The surface we are looking at belongs to an acyl carrier protein from Sporomusaceae. It consists of a helix with exposed hydrophobic side chains and acidic residues at either end, together with the loops and short helical stretches around it. An antibody Fv covers this patch. Every structure and every change in binding we discuss is a computational prediction, not an observation.

Here is the target: MDVNEIEKVIRGILAERVPGLKAEDIAPQAELSSLGLDSLAFSWVLADMEEAFDIVMQGSDILHLKTLAAAVEYVAKRLQKA

And here is the starting binder: VH: QVQLLESGAELARPGASVKLSCKASGYTFTDYYIQWVRQRPGQGLEWIGAIDLSYGVARYSQKFKGKATLTADTSSSTASMQLSSLASEDSAVYYCARTDLDNDYWGQGTSVTVSS VL: DIQMTQSPSSLSASLGGKVTITCKANQDIRKHVAWYQHKPGKGPRLLIYYGFIPISGISSRFSGSGSGRDYSFSISNLEPEDAATYYCLQVYNESPTFGGGTKLEIK

Structure prediction before any mutation:
């Protein structure tokens, strides 16, 4: 799965789980917390990503997944290692 | 300053319905979920449901499907929960909440007493 | 529904001490657990989400850990205001469930 496909999937997940957020409006470097991501939605987004990409989030790396771009990069690296 | 103000205490008979309200202020109402939680006397917390205020879509725990109905009125920034077919086990304090990654905000709680 | 078994149900500890509370899920919940503090007469307060991430502004004395089915929450250097009931909440699916709670008393 290439980076553009990964990004599209993650944008869709965020738009579904974060109130009022449109997939096309997410700036890649914007802090997701500034876009209305709360602790409930955060858990649901991570669970949806784990299911969509067939991965298990590891360790404290998720503390650094605060932007769309960081999330895409993380998933891309995880999928390459598989 | 974010504030959630819940409606006043309710006394009800078994089989009745009540509608609890949670008025939000200090933020853009539709940008966050409103969650509902209760605590029965002498018991722990129970998660009831959450409503996505942008789309008016509610999610419920399995236990509260058919018991609770979550709605919202964006013009008044008010989330509401209707509890139907009340029974004695529905006597509890009911809380509304909005949480984010930096803070959480809770109403003061609404007491519901169901007595015959 | 996913069941969360929280233990102990109550405990008592001294100022400056450390306590650890556990929750066990009846299935793998992949760290989708939150920890709440609840004091009488107040609404609950979120402390930790996704198993170990503190909400902003929360004291570093609070910590969470665990994976799979087994999760822990600890409070170090106990202070009088830490007296409360603490709950885990699983948020793995769209039907979150609380653990039974742990009442903490400070001597």
């Amino acid at each position: 799965m290439d980076v553009n496909e990964i990004e599209k999937v993650i944008r869709g997940i965020l738009a579904e789980r974060v109130p009022g957020l449109k997939a096309e409006d997410i700036a890649p470097q914007a802090e997701l917390s500034s876009l209305g991501l709360d602790s409930l939605a955060f858990s649901w987004v991570l669970a949806d990503m784990e299911e969509a990409f067939d991965i298990v989030m590891q360790g404290s790396d998720i503390l650094h997944l605060k932007t769309l771009a960081a999330a895409v990069e993380y998933v891309a690296k995880r999928l390459q290692k598989a | 300053q974010v504030q959630l103000l819940e409606s006043g205490a309710e006394l009800a008979r078994p089989g009745a319905s009540v509608k609890l309200s949670c008025k939000a202020s200090g933020y853009t109402f539709t940008d966050y979920y409103i969650q509902w939680v209760r605590q029965r006397p002498g018991q722990g917390l129970e998660w009831i449901g959450a409503i996505d205020l942008s789309y008016g879509v509610a999610r419920y725990s399995q236990k509260f499907k058919g018991k609770a109905t979550l709605t919202a009125d964006t013009s008044s920034s008010t989330a509401s929960m209707q509890l139907s077919s009340l029974a004695s086990e529905d006597s509890a304090v009911y809380y509304c909440a909005r949480t984010d990654l930096d803070n959480d905000y809770w109403g003061q709680g609404t007491s519901v007493t169901v007595s015959s | 529904d996913i069941q969360m078994t929280q233990s102990p149900s109550s405990l008592s500890a001294s100022l400056g001490g450390k306590v650890t509370i556990t929750c066990k899920a009846n299935q793998d919940i992949r760290k989708h657990v939150a920890w709440y503090q609840h004091k009488p007469g107040k609404g609950p307060r979120l402390l930790i989400y996704y198993g170990f991430i503190p909400i902003s502004g929360i004291s570093s004395r609070f910590s969470g850990s665990g994976s799979g089915r087994d999760y822990s929450f600890s409070i170090s250097n106990l202070e009088p205001e830490d007296a409360a009931t603490y709950y885990c909440l699983q948020v793995y699916n769209e039907s979150p469930t609380f653990g039974g709670g742990t009442k903490l008393e400070i001597k």

Binder residues carry the label VH or VL, and unlabelled residues belong to the target. Numbering runs sequentially along each chain rather than following an antibody scheme. Each candidate is built on, and compared with, the best design so far, which we call the baseline.

## Candidate 1: VH T99R and VL F52Y

The variant with VH T99R and VL F52Y is predicted to be less able to bind. In the baseline, VH T99 hydrogen-bonds to S39, and VL F52 rests against S60, I62 and L63. A long arginine may fit poorly where threonine sits, but the variant cannot be placed reliably, and neither mutation is tested alone. We keep neither.

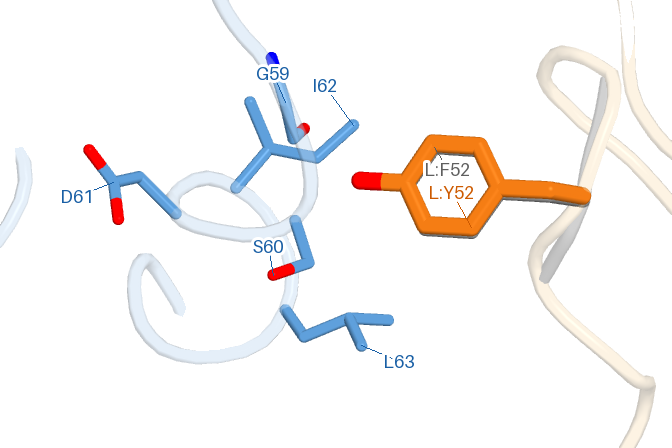
VL F52Y is overlaid on the baseline pose near S60, I62 and L63, with the old side chain gray, the new one orange and target residues blue. These views use one predicted model apiece and draw its polar contacts as dashes; the text goes by what most predictions agree on, which may be fewer bonds.

## Candidate 2: VH L101I and VL F52L

Our computed verdict on VH L101I with VL F52L is worse binding. VH L101, in CDR-H3, lies against L37, D38, S39 and F42. Both mutations preserve hydrophobicity while changing shape, so shape may matter at one site or both. There is no dependable structure to check this against, and the baseline stays.

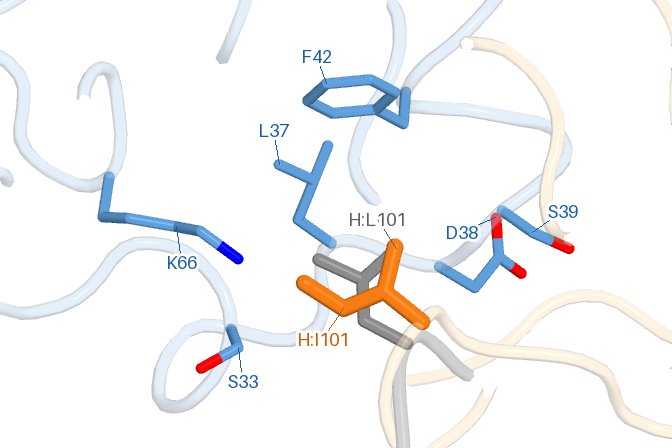
VH L101I is overlaid on the baseline pose beside L37, D38, S39 and F42.

## Candidate 3: VH D52F

Adding VH D52F to this baseline should make binding weaker. The CDR-H2 aspartate touches P19. An aromatic ring can be a good partner for proline, but the modelled placement is too uncertain for contacts to explain the loss. The aspartate stays.

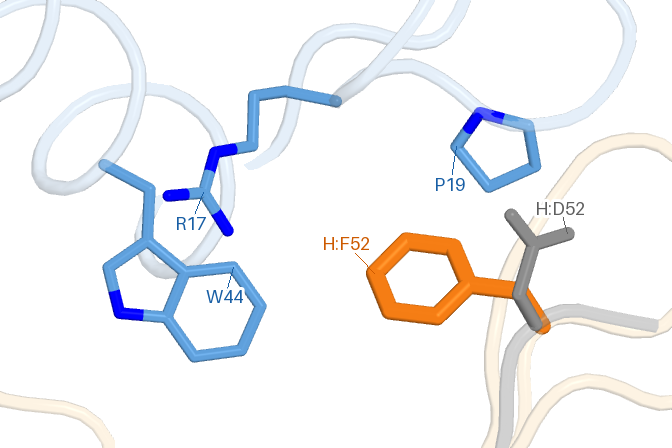
VH D52F is overlaid on the baseline pose with R17, P19 and W44.

## Candidate 4: VH L101F and VL R30K

Per the model, binding moves downward after VH L101F and VL R30K. The first puts a bulkier ring where leucine meets L37 through S39 and F42. The second shortens the side chain that forms a salt bridge with E50. Either could be responsible, and the new contacts are uncertain, so we drop both.

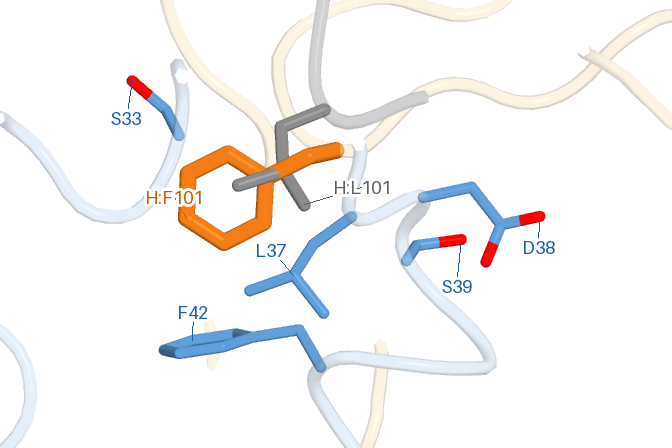
VH L101F appears with S33, L37, D38, S39 and F42.

## Candidate 5: VH D100E

For VH D100E, the predicted outlook is neutral. The CDR-H3 aspartate leans on D38, whereas the longer glutamate, with the same charge, only grazes D38 and S39. VH Y33 picks up contact with L40, without evident benefit. The baseline is unchanged.

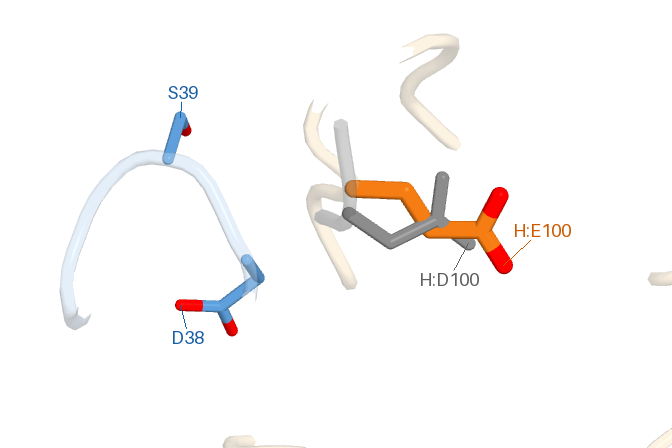
VH D100E is shown beside D38 and S39.

## Candidate 6: VH D52F and VL V91I

The computed outcome of VH D52F with VL V91I is a loss. VL V91, in CDR-L3, sits against L40 and S43, and we have no trustworthy view of its replacement. Since VH D52F already fares worse alone, we learn little about the isoleucine. We set the pair aside.

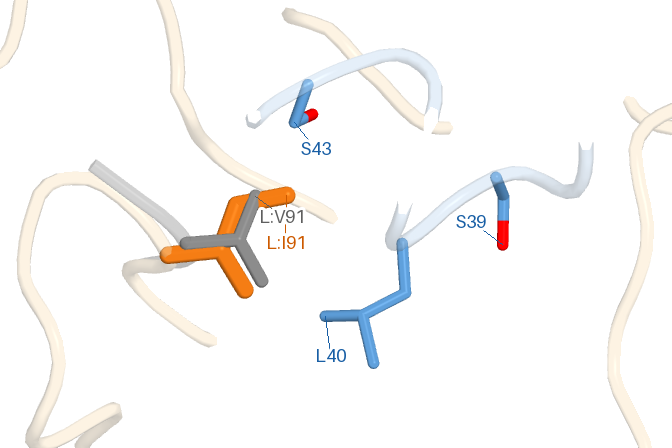
VL V91I is overlaid on the baseline pose near S39, L40 and S43.

## Candidate 7: VH S54R and VL Y49H

VH S54R with VL Y49H is expected to leave the binder about as able to bind as before. VH S54 touches P19 and hydrogen-bonds to the G20 backbone, while arginine simply rests on G20. In the framework, VL H49 keeps the tyrosine's contacts with S39 and F42, suggesting that a smaller ring can serve there. Neither mutation is carried forward.

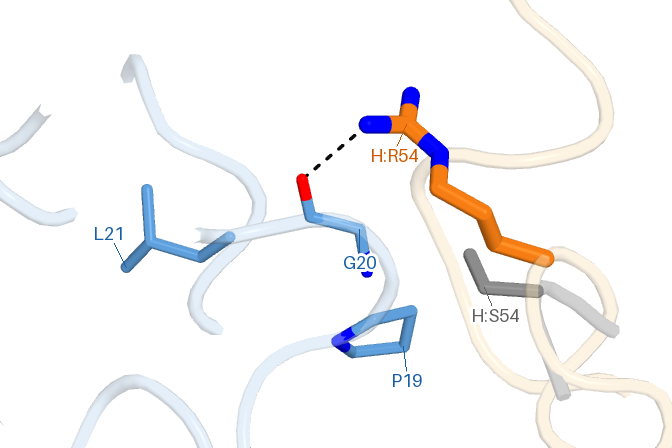
VH S54R is drawn with P19, G20 and L21.

## Candidate 8: VH R59K

The prediction for VH R59K reads: binds much the same. Like arginine, lysine at this CDR-H2 position lies against W44 and holds a positive charge close to R17. Any repulsion presumably remains, and we keep the baseline.

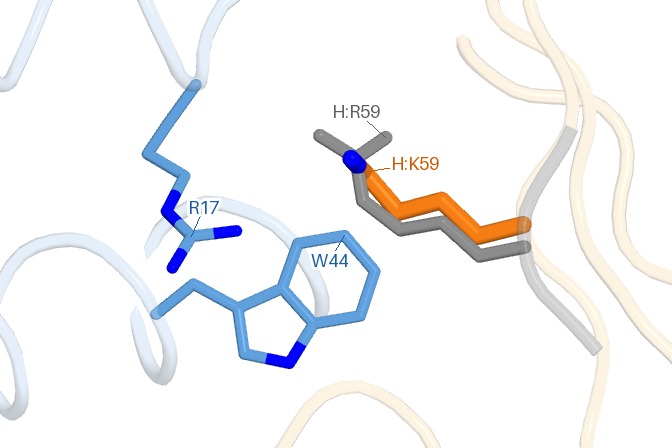
VH R59K appears alongside R17 and W44.

## Candidate 9: VL H32L and VL Y92R

Adding VL H32L and VL Y92R should make binding tighter. In CDR-L1, VL H32 hydrogen-bonds to E50 and the S43 backbone. Leucine gives up those bonds and settles against S43, W44 and A47. Nearby, VL K31 gains a salt bridge with E50, and VL Y50 gains contact with S43 and A47, although VH loses some contacts.

A plausible reading is that leucine suits this nonpolar stretch of helix while lysine takes over the acid. VL Y92 only brushes A47, and its arginine replacement finds no stable partner, but we cannot separate the two effects. Both mutations enter the baseline.

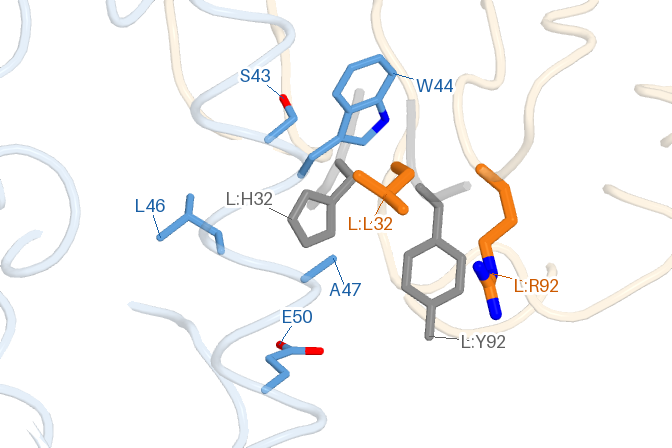
VL H32L and VL Y92R are shown with S43, W44, L46, A47 and E50.

## Candidate 10: VH S54Y

After VH S54Y, modelled binding moves neither clearly up nor down. Serine now touches only P19, and tyrosine extends the contact to G20. Extra bulk against this loop seems to add little, so serine stays.

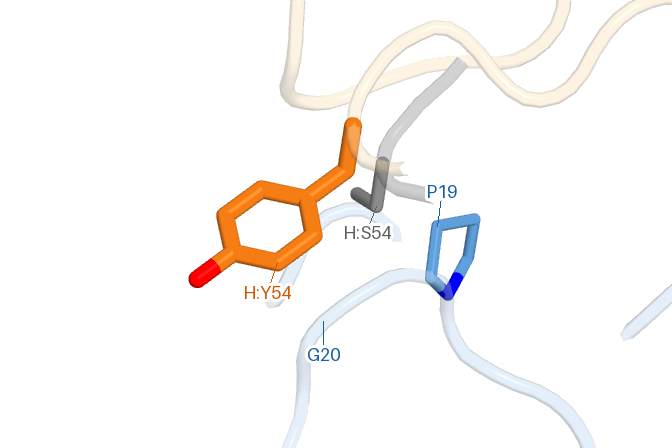
VH S54Y is drawn beside P19 and G20.

## Candidate 11: VH D52F

On the present baseline, the predicted outlook for VH D52F is positive. Where aspartate touches just P19, phenylalanine spreads across V18, P19 and G36, plausibly a better match for this nonpolar patch. VH V57 also reaches P19 and VH D102 forms a salt bridge with K66, while the bond from VH T99 to S39 is among the contacts lost.

This same mutation fares worse in candidate 3. The backgrounds differ only by VL H32L and VL Y92R, which may seat the binder so that the ring can fit. We carry VH D52F forward.

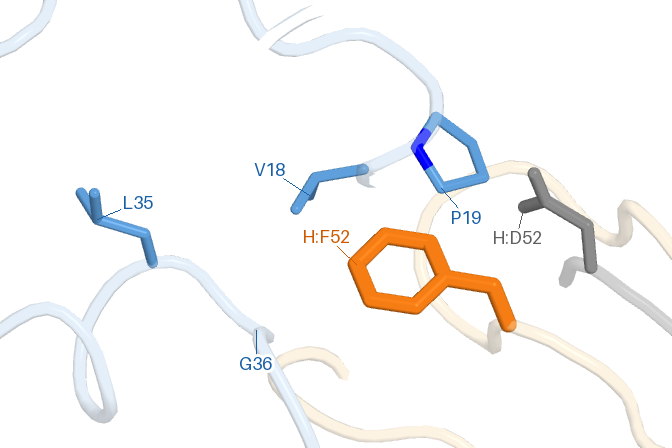
VH D52F appears with V18, P19, L35 and G36.

## Candidate 12: VH D31K and VL V91I

The computed result of VH D31K with VL V91I is an improvement. In CDR-H1, aspartate skims G36, and lysine skims S34 and G36. VL I91 keeps the valine's contact with L40 and its backbone hydrogen bond to W44. These contacts do not explain the gain. A more positive charge near an acidic target, or a fuller fit against L40, might contribute. Both mutations join the baseline.

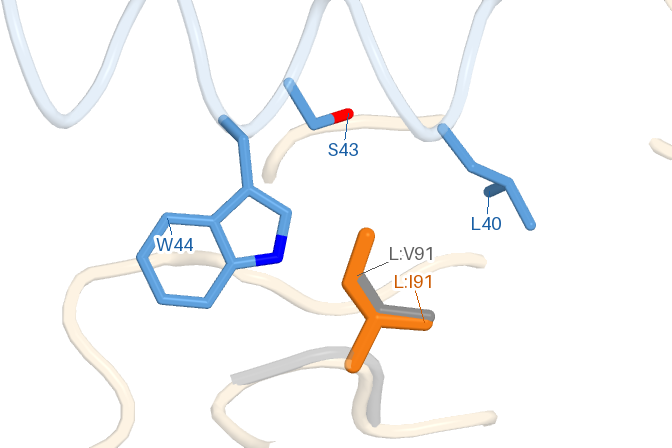
VL V91I is shown with L40, S43 and W44.

## Candidate 13: VH Y33M

The VH Y33M variant is predicted to be less able to bind. This CDR-H1 tyrosine lies against P19 and D38. Methionine keeps D38 but trades P19 for L40, and VH F52 loses touch with G36. The rigid ring may support this corner better than a flexible chain does, and we retain it.

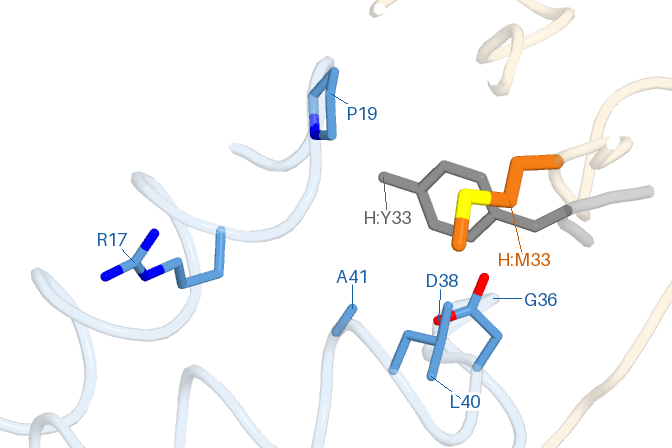
VH Y33M is drawn with R17, P19, G36, D38 and L40.

## Candidate 14: VH D100E

Here the model's verdict on VH D100E is better binding. The aspartate now makes only glancing contact with D38 and S39, whereas the glutamate residue hydrogen-bonds through its backbone to S39, including to the S39 backbone. VH T99 gains a hydrogen bond to D38, and VH Y33 bonds to the R17 backbone while leaving P19.

Since the charge is unchanged, the benefit probably comes from how CDR-H3 sits. That seems to depend on the intervening mutations, because the same change is neutral in candidate 5. We adopt it.

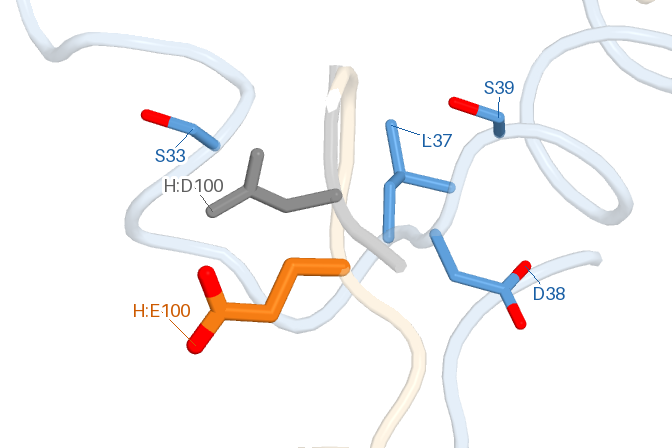
VH D100E appears beside S33, L37, D38 and S39.

## Candidate 15: VH Y55H

Adding VH Y55H should make little difference to binding. At this CDR-H2 position, histidine covers P19 and G20 just as tyrosine does, so the larger ring and its hydroxyl appear dispensable. The baseline stands.

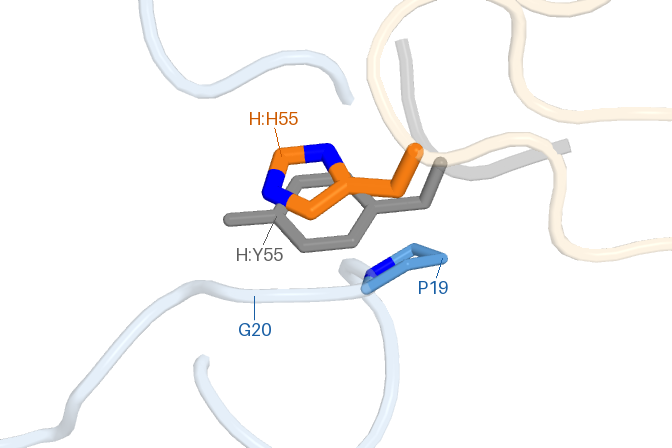
VH Y55H is shown next to P19 and G20.

## Candidate 16: VL Y49L and VL Y50V

Per the model, binding falls steeply after VL Y49L and VL Y50V. VL Y49 rests on S39 and F42, while leucine scarcely reaches S39. VL Y50, in CDR-L2, spans S43, L46, A47 and E50 and hydrogen-bonds to S43 and E50, while valine merely touches S43.

The binder shifts, and CDR-H3 loses hydrogen bonds to D38 and the S39 backbone. The rings may together brace the Fv against the helix, though we cannot apportion the loss between them. Both tyrosines stay.

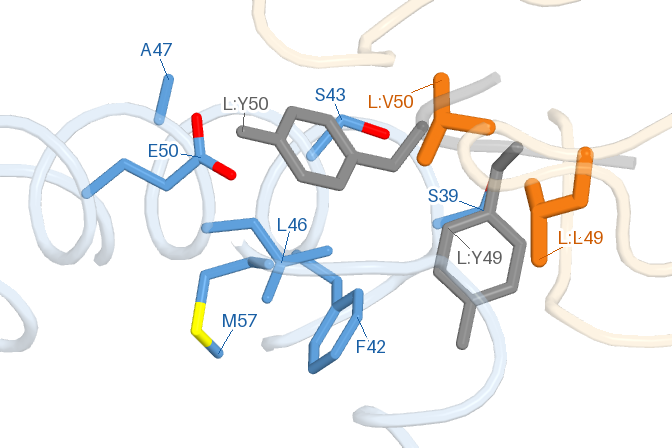
VL Y49L and VL Y50V are drawn with S39, F42, S43, L46, A47 and E50.

## Candidate 17: VH Y55I

For VH Y55I, the computed outlook is neutral. Isoleucine keeps the tyrosine's contact with P19 but lets go of G20, and VH Y33 regains P19. This position apparently does not require a ring. We leave the baseline as it is.

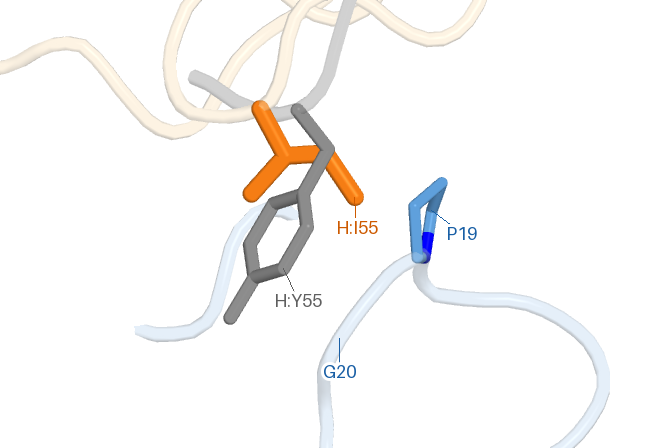
VH Y55I appears with P19 and G20.

## What this target wants

The best design is candidate 14, which is predicted to bind far better than the start. It carries VH D31K, VH D52F, VH D100E, VL H32L, VL V91I and VL Y92R.

Here is its sequence: VH: QVQLLESGAELARPGASVKLSCKASGYTFTKYYIQWVRQRPGQGLEWIGAIFLSYGVARYSQKFKGKATLTADTSSSTASMQLSSLASEDSAVYYCARTELDNDYWGQGTSVTVSS VL: DIQMTQSPSSLSASLGGKVTITCKANQDIRKLVAWYQHKPGKGPRLLIYYGFIPISGISSRFSGSGSGRDYSFSISNLEPEDAATYYCLQIRNESPTFGGGTKLEIK

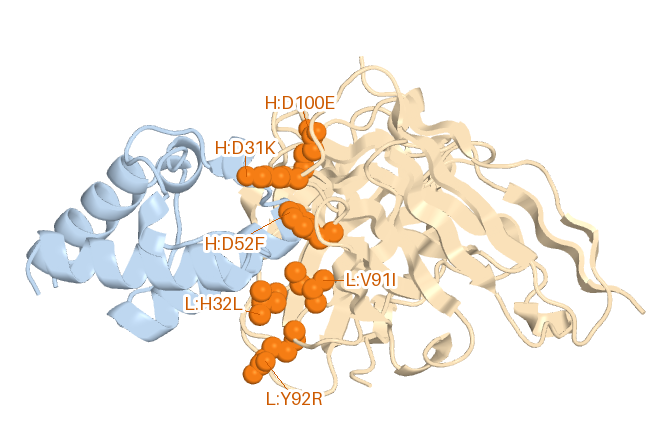
The whole final complex shows the target in pale blue and the binder in pale orange, with side chains that differ from the start as orange spheres.

Along the target's central helix, the predictions favor aromatic rings at VL 49 and VL 50, with aliphatic side chains at VL 32 and VL 91 covering L40, W44 and A47. Those aliphatic choices each arrive with a second mutation that adds positive charge, so the credit is shared. At the helix's acidic end, the basic VL R30 and VL K31 pair with E51 and E50.

Around P19, the predictions favor tyrosine at VH 33 and, once VL H32L and VL Y92R are present, phenylalanine at VH 52. VH 54 and VH 55 tolerate varied side chains. Against L37 through S39, they favor a closely seated CDR-H3, with a small hydrogen-bonding threonine at VH 99, glutamate at VH 100 and leucine at VH 101.

Above all, the predictions argue against replacing VL Y49 and VL Y50 together with smaller aliphatic residues. They also suggest caution at VH 99, VH 101, VL 30 and VL 52, although that evidence comes only from paired mutations with uncertain structures. And they warn against dismissing a mutation after one attempt, because its predicted effect can change with the rest of the binder.